# Antibody Fv variants against an Alteromonas YqcC-like protein

The target is a YqcC-like domain-containing protein from Alteromonas.

Target sequence: MNQANSSRHLAFINALEQLEAVMQQDGVWPDEVPNDQALKNAIGSKVPFAADCFSFEAWLAFVFIPKMRILLSQSHPIPAMQITPAAEVYLSPANQSTLSALKNIDDIASGDIG

Starting Fv, numbered sequentially along each chain: VH: EVQLVQSGAEVKKPGASVKVSCKASGYTFTDYWMHWVRQAPGQGLEWIGGIFPSQGVAKYRRKFQGRVTMTADTSTSTVYMELSSLRSEDTAVYYCTRLFGNPLGYHFDYWGQGTLVTVSS VL: DVQVTQSPSSLSASVGDRVTITCRSSQSHFEDDGKPFLSWYLHKPGKAPQLLIYGASNRASGVPDRFSGSGSGTDFTLTISSLQPEDFATYYCLQLFTAFHTFGQGTKVEIK

A model of the two together, with the target as the first chain:
């Protein structure tokens, strides 16, 4: 059993829930759930963050978070990622809790969990 | 052994607030989300929301947003749920429960004993 | 919000019967198979709910072999292969979908 990976997986699981909570708190969690076709288009998009069909907030809520949860449930290594730079472009500076949660996710993904 | 011990039953009038506590022991309190679930008489289980104690970040089902506040006191390993503007339909047993995530999935593995809140005029 | 519907809402059965309960969500579009998001609970009046199955098919510690779970996507099934007297209870599925946990409405299993 790899204890370091278990700690990162637990931290990442908790961080995904935290991201959901702060998106709700900041008022950026999407009001509507996409239909089947919209979701298929976003999942199949070749554009970063599915920017051709989803807002960044919708991509976080309906593509990123679910995909990461599936990866964690399959014991896959947490992939390297840098979501914060895109978040700083797409989100309002007023959404500081959401931005901080994304930075925390990036830090955990880079191995900066302690 | 993991234990979640809740505060005792409450009787409230419509329009009042209630604050239910859930004291955790037997695990690292700050490593896990704590959630709240209720069951009104004759009804099924209904998820209310959850809190991550180390940061105090909470999320709520939309129907409870604006009326529910969850807080945590890490020095006593205790989570609180406060529900305001009580109505008769808020009469229910309220449970705290721990969210556990592992490679096989996400689930509520430990539950408090429940707290009956009765709202009557 | 995601709708989660159990079927049937109630049933009457005898000790020894095979019981099948299904759980269906209105949301089919966010998961490849949905298994990590699906768990089953048993609830008796006056007691806390009890975890039975997590990850769609994994029995929680101490849960007898007669309980099994299956399914994927939006359709999941709890099976009790030979109903025992202590199994008369209300059963709930729980689906985590996106940010919010959603219970099915429950299936009451009553003695015939």
């Amino acid at each position: 059993m790899n204890q370091a990976n278990s700690s990162r997986h637990l931290a990442f699981i908790n961080a995904l829930e935290q991201l959901e909570a702060v998106m709700q708190q900041d008022g950026v969690w999407p009001d509507e759930v996409p239909n089947d076709q919209a979701l298929k288009n976003a999942i199949g998009s070749k554009v970063p963050f599915a920017a051709d069909c989803f807002s960044f907030e919708a991509w976080l809520a309906f593509v990123f978070i679910p995909k990461m949860r599936i990866l964690l449930s399959q014991s896959h290594p947490i992939p390297a990622m840098q979501i914060t730079p895109a978040a700083e472009v797409y989100l309002s500076p007023a959404n500081q809790s959401t931005l901080s949660a994304l930075k925390n996710i990036d830090d955990i993904a880079s191995g900066d969990i302690g | 052994e993991v234990q979640l011990v809740q505060s005792g039953a409450e009787v409230k009038k419509p329009g009042a607030s209630v604050k239910v506590s859930c004291k955790a022991s037997g695990y690292t309190f700050t490593d896990y989300w704590m959630h709240w679930v209720r069951q009104a008489p004759g009804q099924g289980l209904e998820w209310i929301g959850g809190i991550f104690p180390s940061q105090g970040v909470a999320k709520y089902r939309r129907k409870f947003q604006g009326r529910v506040t969850m807080t945590a006191d890490t020095s006593t390993s205790t989570v609180y749920m406060e529900l305001s503007s009580l109505r008769s339909e808020d009469t229910a047993v309220y449970y705290c429960t721990r969210l556990f995530g592992n490679p096989l999935g996400y689930h509520f593995d430990y539950w408090g004993q429940g707290t009956l809140v009765t709202v009557s005029s | 919000d995601v709708q989660v519907t159990q079927s049937p809402s109630s049933l009457s059965a005898s000790v020894g019967d095979r019981v099948t309960i299904t759980c269906r969500s209105s949301q089919s579009h966010f998961e490849d198979d949905g298994k990590p998001f699906l768990s089953w609970y048993l609830h008796k009046p006056g007691k806390a709910p009890q975890l039975l199955i997590y990850g769609a098919s994994n029995r929680a510690s101490g849960v007898p072999d007669r309980f099994s779970g299956s399914g994927s996507g939006t359709d999941f099934t709890l099976t009790i292969s030979s109903l025992q007297p202590e199994d008369f209870a209300t059963y709930y599925c729980l689906q985590l979908f996106t940010a919010f946990h959603t219970f099915g409405q429950g299936t009451k299993v009553e003695i015939k």

Every structure here is predicted, and every effect reflects a model's assessment of the interface rather than a measurement.

## 1. VL p.Phe37Ile

VL Phe37, in CDR-L1, lies against Arg69 and Ile70 on a target helix. Replacing it with isoleucine is predicted to be harmful, so the starting design remains the current lead. The model cannot place this variant with confidence. A short, branched side chain may cover the arginine less well than a flat ring.

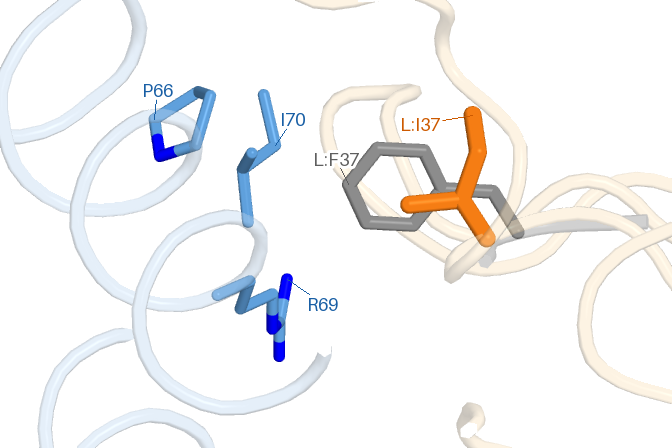
VL p.Phe37Ile near target Pro66, Arg69 and Ile70, with the old side chain in gray, the new one in orange and target residues in blue. Throughout, dashed lines are the polar contacts of just the one model drawn; the text follows the consensus of the predictions, so the two can differ.

## 2. VL p.His101Tyr

In CDR-L3, VL His101 only grazes target Glu17. With tyrosine here the Fv is more likely to bind, by the model, and this variant becomes the current lead. Tyr101 rests against Glu17 and hydrogen-bonds to it, while VL Phe97 picks up contact with target Val33. The longer side chain probably brings its hydroxyl to a carboxylate that histidine could hardly reach.

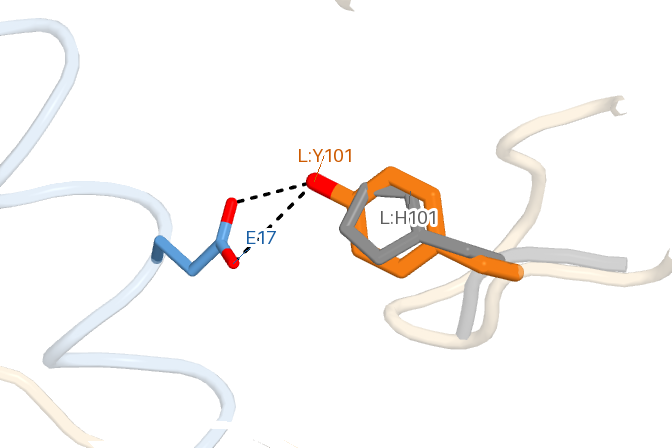
VL p.His101Tyr with target Glu17.

## 3. VH p.His35Arg

VH His35, in CDR-H1, forms a hydrogen bond with target Glu17. Arginine brings a large predicted loss and is not kept. No reliable bound arrangement emerges. Although a positive charge should suit glutamate, arginine is likely too long for a space that histidine already spans.

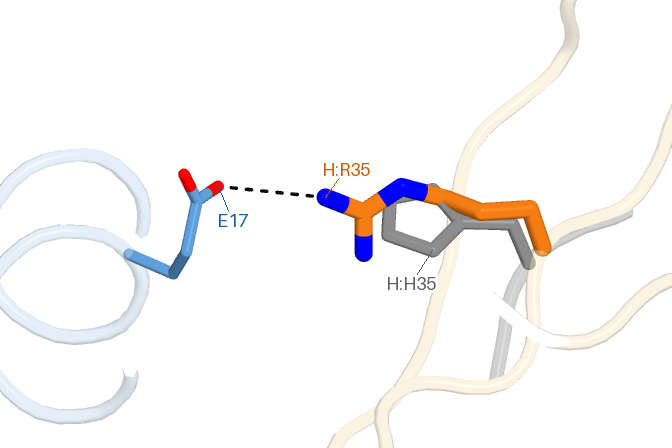
VH p.His35Arg with target Glu17.

## 4. VL p.Pro36Ser

The ring of VL Pro36, in CDR-L1, sits against target Ser73. Serine is expected to hurt, and the proline stays. The new side chain makes only marginal contact with Ser73. The cost may come from reduced packing, from losing proline's restraint on the loop backbone, or from both.

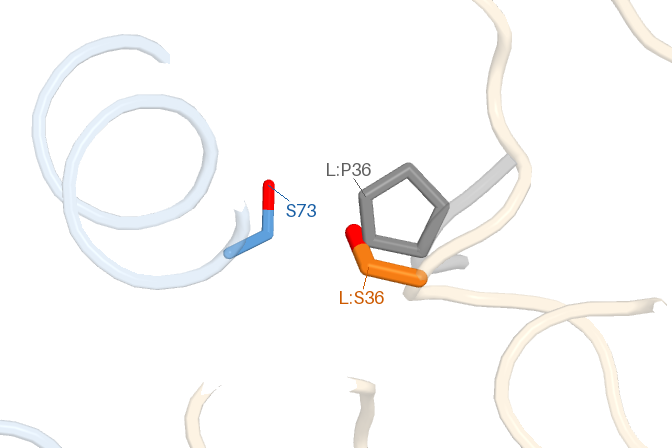
VL p.Pro36Ser beside target Ser73.

## 5. VL p.Thr98Arg

In the current lead, VL Thr98 of CDR-L3 contacts target Val33 and Phe62. By the model, the arginine variant is far less likely to bind, and it is set aside. Its position on the target is uncertain. A long, charged side chain is plausibly a poor match for a nonpolar patch that accommodates compact threonine.

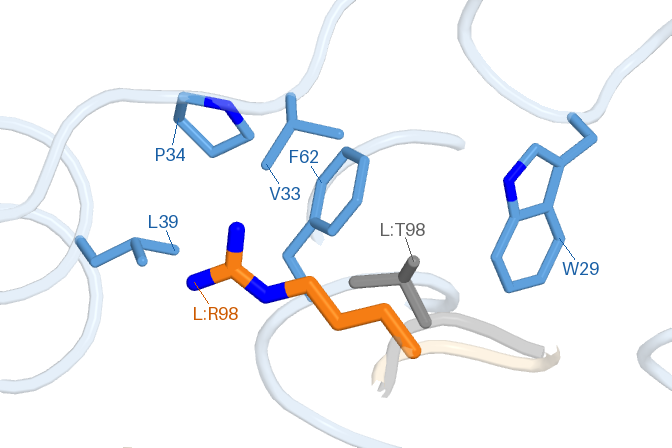
VL p.Thr98Arg among target Trp29, Val33, Pro34, Leu39 and Phe62.

## 6. VH p.Ala58Asp

VH Ala58, in CDR-H2, lightly brushes target Ala21 and Gln24. Aspartate is predicted to be very harmful, so alanine is retained. The complex is too uncertain for new contacts to be assigned. One possibility is that a carboxylate so near the target helix loses water without finding a compensating partner.

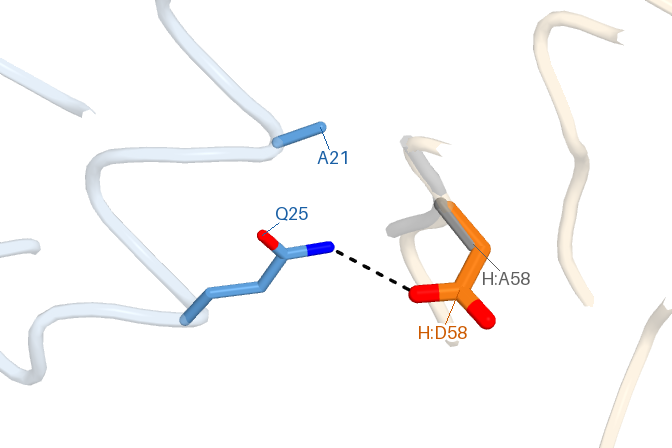
VH p.Ala58Asp near target Ala21 and Gln25.

## 7. VL p.Ala99His

VL Ala99, in CDR-L3, nestles against target Glu20 and Trp29. Histidine is expected to hurt badly, and the current lead is unchanged. The model finds no dependable placement for the variant, which suggests that there is room for a methyl group here but not for an imidazole ring.

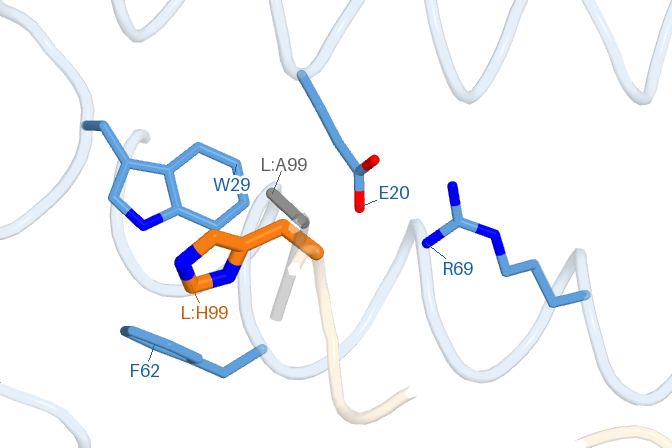
VL p.Ala99His among target Glu20, Trp29, Phe62 and Arg69.

## 8. VH p.Pro103Thr

In CDR-H3, VH Pro103 has glancing contact with target Leu72, Ser73 and Ser75. Threonine is predicted to be harmless, but offers no advantage and is not adopted. Thr103 meets target Met1 and Ser75, while VH Val57 loses contact with target Gln18. These changes may offset each other, or may simply matter little.

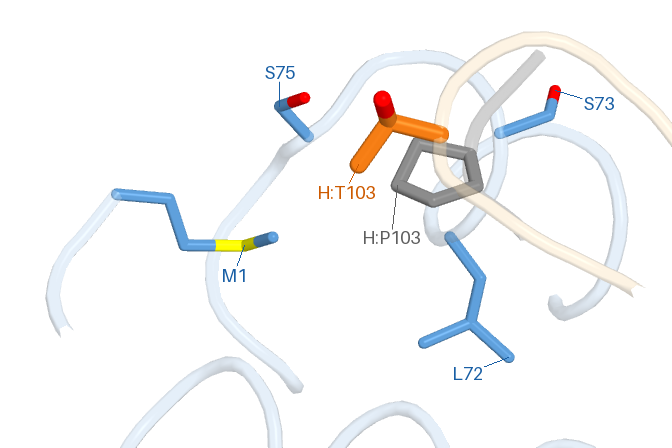
VH p.Pro103Thr with target Met1, Leu72, Ser73 and Ser75.

## 9. VH p.Gln55Asn

VH Gln55, in CDR-H2, scarcely contacts target Gln18. Shortening it to asparagine leaves the predicted outcome about the same, and the current lead keeps glutamine. Asn55 hydrogen-bonds to Gln18, but VH Val57 no longer rests on that residue. In this background, one interaction seems to be traded for another.

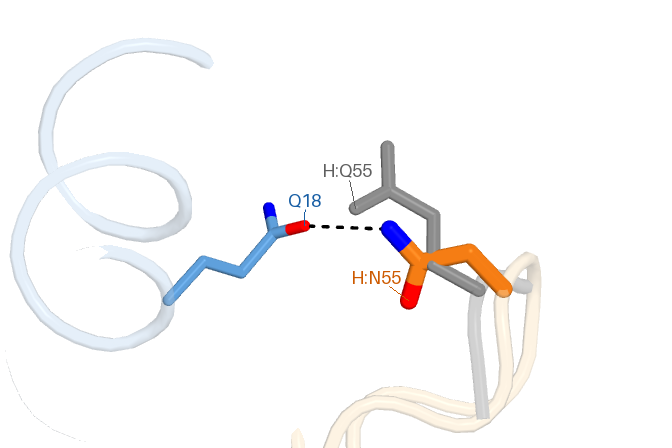
VH p.Gln55Asn beside target Gln18.

## 10. VH p.Phe52Leu

VH Phe52, in CDR-H2, lies across target Asn14 and Gln18. Leucine gives neither a predicted gain nor a loss and is not carried forward. Leu52 keeps the contact with Asn14, and VH Gln55 now leans on Gln18. That neighbor may make up for the surface the smaller side chain leaves uncovered.

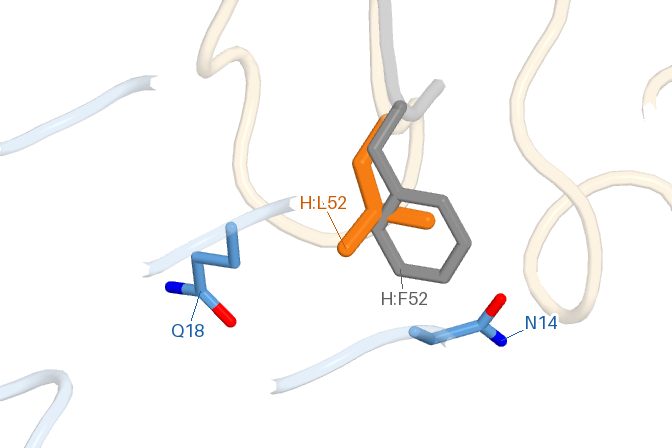
VH p.Phe52Leu with target Asn14 and Gln18.

## 11. VL p.Phe100Met

VL Phe100, in CDR-L3, presses against Trp29 in a target loop. The mutation to methionine is a predicted loss, so phenylalanine stays. Met100 has no consistent target contact, and VH Val57 also loses target Gln18. A flexible thioether is probably a poorer partner for tryptophan than a rigid aromatic ring.

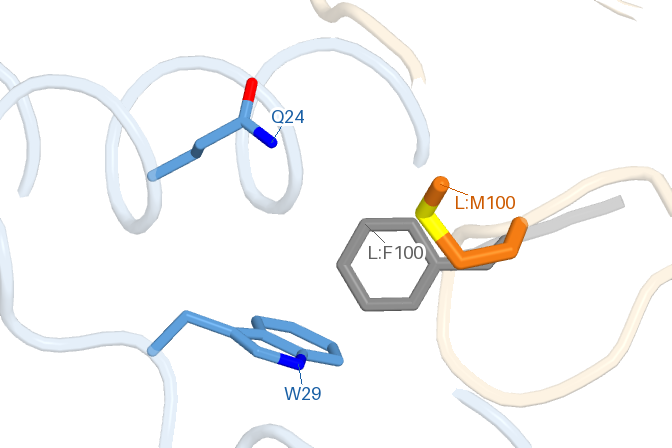
VL p.Phe100Met near target Gln24 and Trp29.

## 12. VL p.Phe97Met

Also in CDR-L3, VL Phe97 touches target Val33. The methionine variant is about as likely to bind, by the model, and does not replace the current lead. Met97 holds no lasting contact with the target, and VH Val57 again parts from target Gln18. The contact between Phe97 and Val33 therefore appears dispensable.

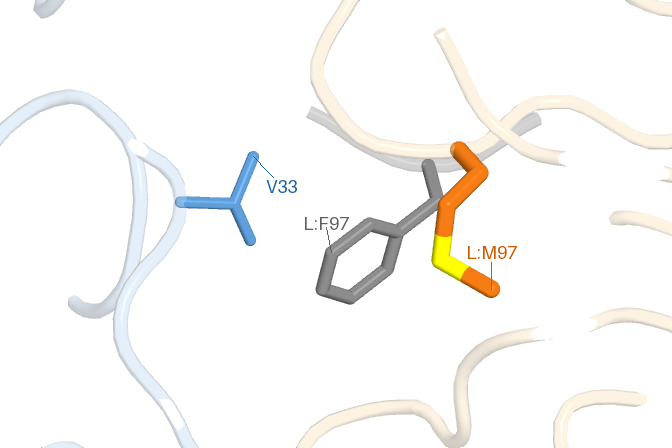
VL p.Phe97Met near target Val33.

## 13. VH p.Gly101Gln

VH Gly101, in CDR-H3, just skims target Leu10 and Ile13. Glutamine is predicted to be helpful, and the variant becomes the current lead, retaining VL Tyr101. VH Gln101 lies against Ile13 and hydrogen-bonds to target Asn14 and Glu17. It probably fills space that glycine left empty, offering methylenes to the nonpolar residue and an amide to the polar ones.

The wider interface shifts too. VH Arg62 meets target Asp31, while VL Thr98 gains contact with target Trp29 and a backbone hydrogen bond to target Arg69. VH Asp31 and VH Trp33 give up their interactions with Asn14, so the benefit may not be purely local.

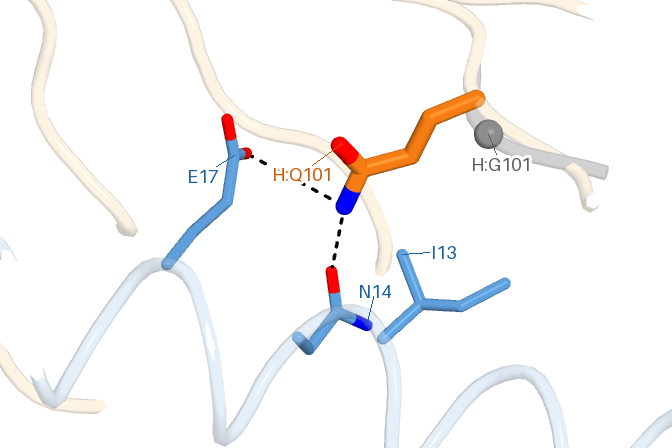
VH p.Gly101Gln with target Ile13, Asn14 and Glu17.

## 14. VH p.Val57Tyr

VH Val57, in CDR-H2, fits against Gln18, Ala21 and Val22 on a target helix. Tyrosine makes the Fv less likely to bind, by the model, and is dropped. Tyr57 keeps Gln18 and Val22 but loses Ala21. VH Phe52 also loses Gln18, although VH Gln101 gains packing against target Glu17. The large ring seems to disturb a close fit that valine allows.

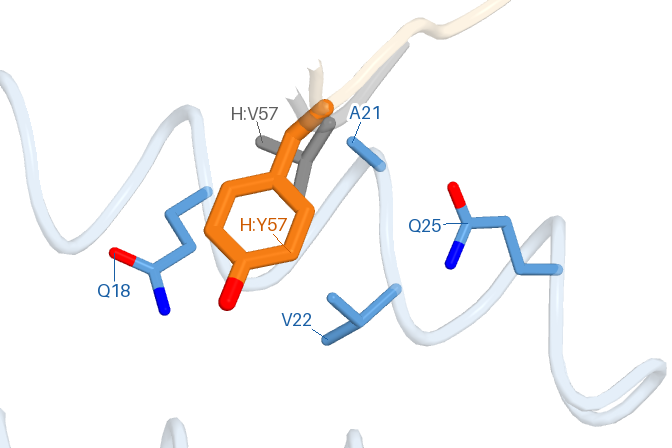
VH p.Val57Tyr among target Gln18, Ala21, Val22 and Gln25.

## 15. VH p.Ala58Asp

With VH Gln101 now present, VH Ala58 makes faint contact with target Ala21, Gln24 and Gln25. Aspartate again produces a large predicted loss and is not kept. As before, the model gives no trustworthy complex. The same result in both backgrounds points to a local intolerance, though it does not separate charge from size.

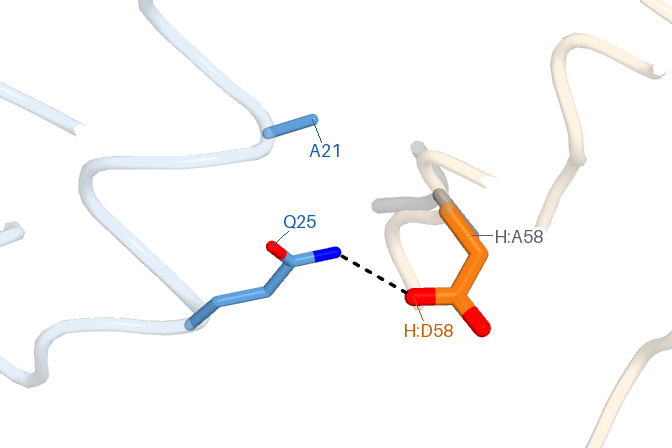
VH p.Ala58Asp with target Ala21 and Gln25.

## 16. VL p.Phe30Trp

VL Phe30, in CDR-L1, covers a hydrophobic patch formed by target Leu39, Ile43 and Ile70. Tryptophan is expected neither to help nor to hurt, and phenylalanine remains. Trp30 keeps Ile43 and Ile70 and exchanges Leu39 for target Lys67. The patch appears broad enough to accept either ring.

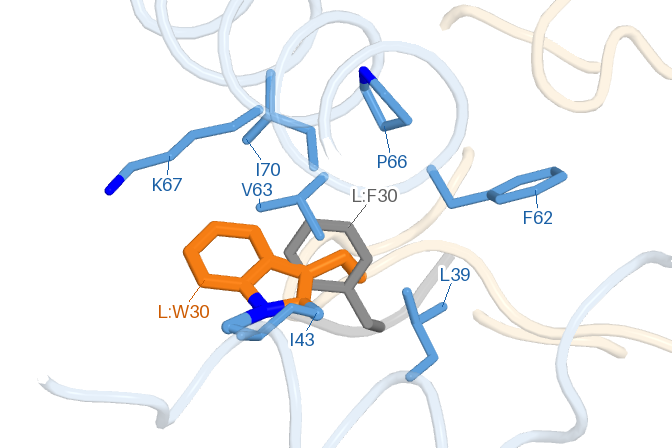
VL p.Phe30Trp among target Leu39, Ile43, Phe62, Val63, Pro66, Lys67 and Ile70.

## 17. VH p.Gln55Asn

In the current lead, VH Gln55 still only brushes target Gln18. This time asparagine gives a predicted gain and is carried forward. As in variant 9, Asn55 hydrogen-bonds to Gln18 while VH Val57 loses that residue. Now, however, VH Trp33 hydrogen-bonds to target Asn14 in place of VH Gln101, and the backbone of VH Ala58 bonds to target Gln25.

The bond to Gln18 forms in both variants, so it cannot by itself explain the gain. They differ only at VH position 101, which suggests that glutamine there lets the surrounding loops benefit from the shorter amide.

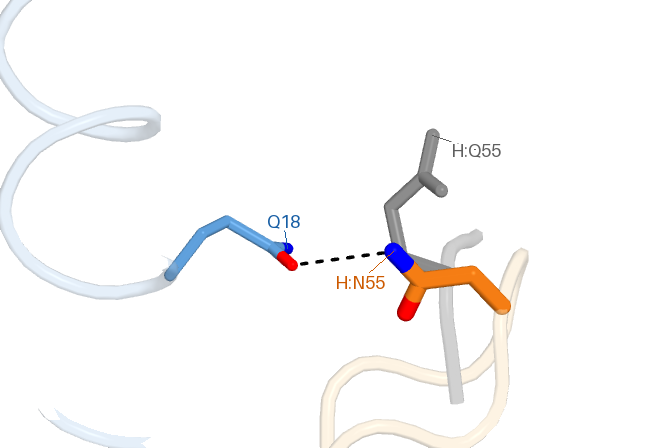
VH p.Gln55Asn with target Gln18.

## The resulting design

The best design overall is variant 17, which combines VL p.His101Tyr, VH p.Gly101Gln and VH p.Gln55Asn. By the model, it is far more likely to bind than the starting Fv, and its interface is predicted with confidence.

Final sequence: VH: EVQLVQSGAEVKKPGASVKVSCKASGYTFTDYWMHWVRQAPGQGLEWIGGIFPSNGVAKYRRKFQGRVTMTADTSTSTVYMELSSLRSEDTAVYYCTRLFQNPLGYHFDYWGQGTLVTVSS VL: DVQVTQSPSSLSASVGDRVTITCRSSQSHFEDDGKPFLSWYLHKPGKAPQLLIYGASNRASGVPDRFSGSGSGTDFTLTISSLQPEDFATYYCLQLFTAFYTFGQGTKVEIK

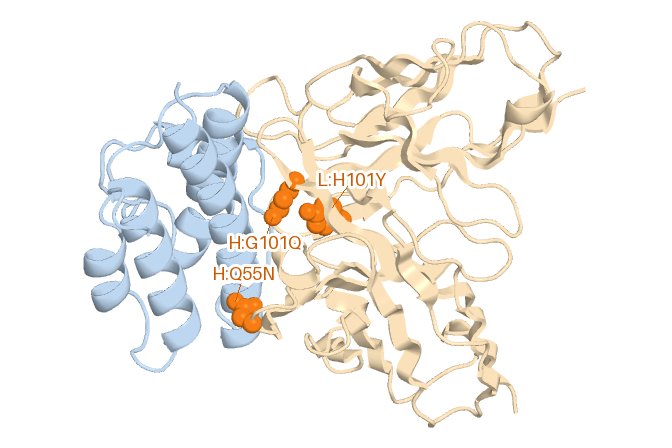
The whole final complex, with the target in pale blue, the binder in pale orange and the side chains that differ from the start as orange spheres.

## What this target wants from a binder

The predictions favor polar side chains of the right reach along the target's helical face from Ile13 to Gln25. Target Glu17 is central, accepting a hydrogen bond from VL Tyr101 and contacting VH Trp33, while VH Lys59 forms salt bridges with both it and target Glu20. At VH 101, beside target Ile13, glutamine is preferred to glycine. Asparagine at VH 55 pairs with target Gln18, but shows an advantage only with that glutamine present.

Rings are favored at VL Phe100 against target Trp29, at VL Phe37 against target Arg69, and at VL Pro36 against target Ser73. Compact residues are preferred at VH Val57 and Ala58 and at VL Thr98 and Ala99. There is more freedom at VH 52 and 103 and at VL 30 and 97, where the substitutions tried make little predicted difference.

The predictions argue most strongly against added bulk or charge where the fit already appears close: arginine at VH 35 or VL 98, aspartate at VH 58, and histidine at VL 99. They favor a larger side chain at VH 101 and VL 101, where the original residue hardly reaches the target and the replacement finds a suitable partner.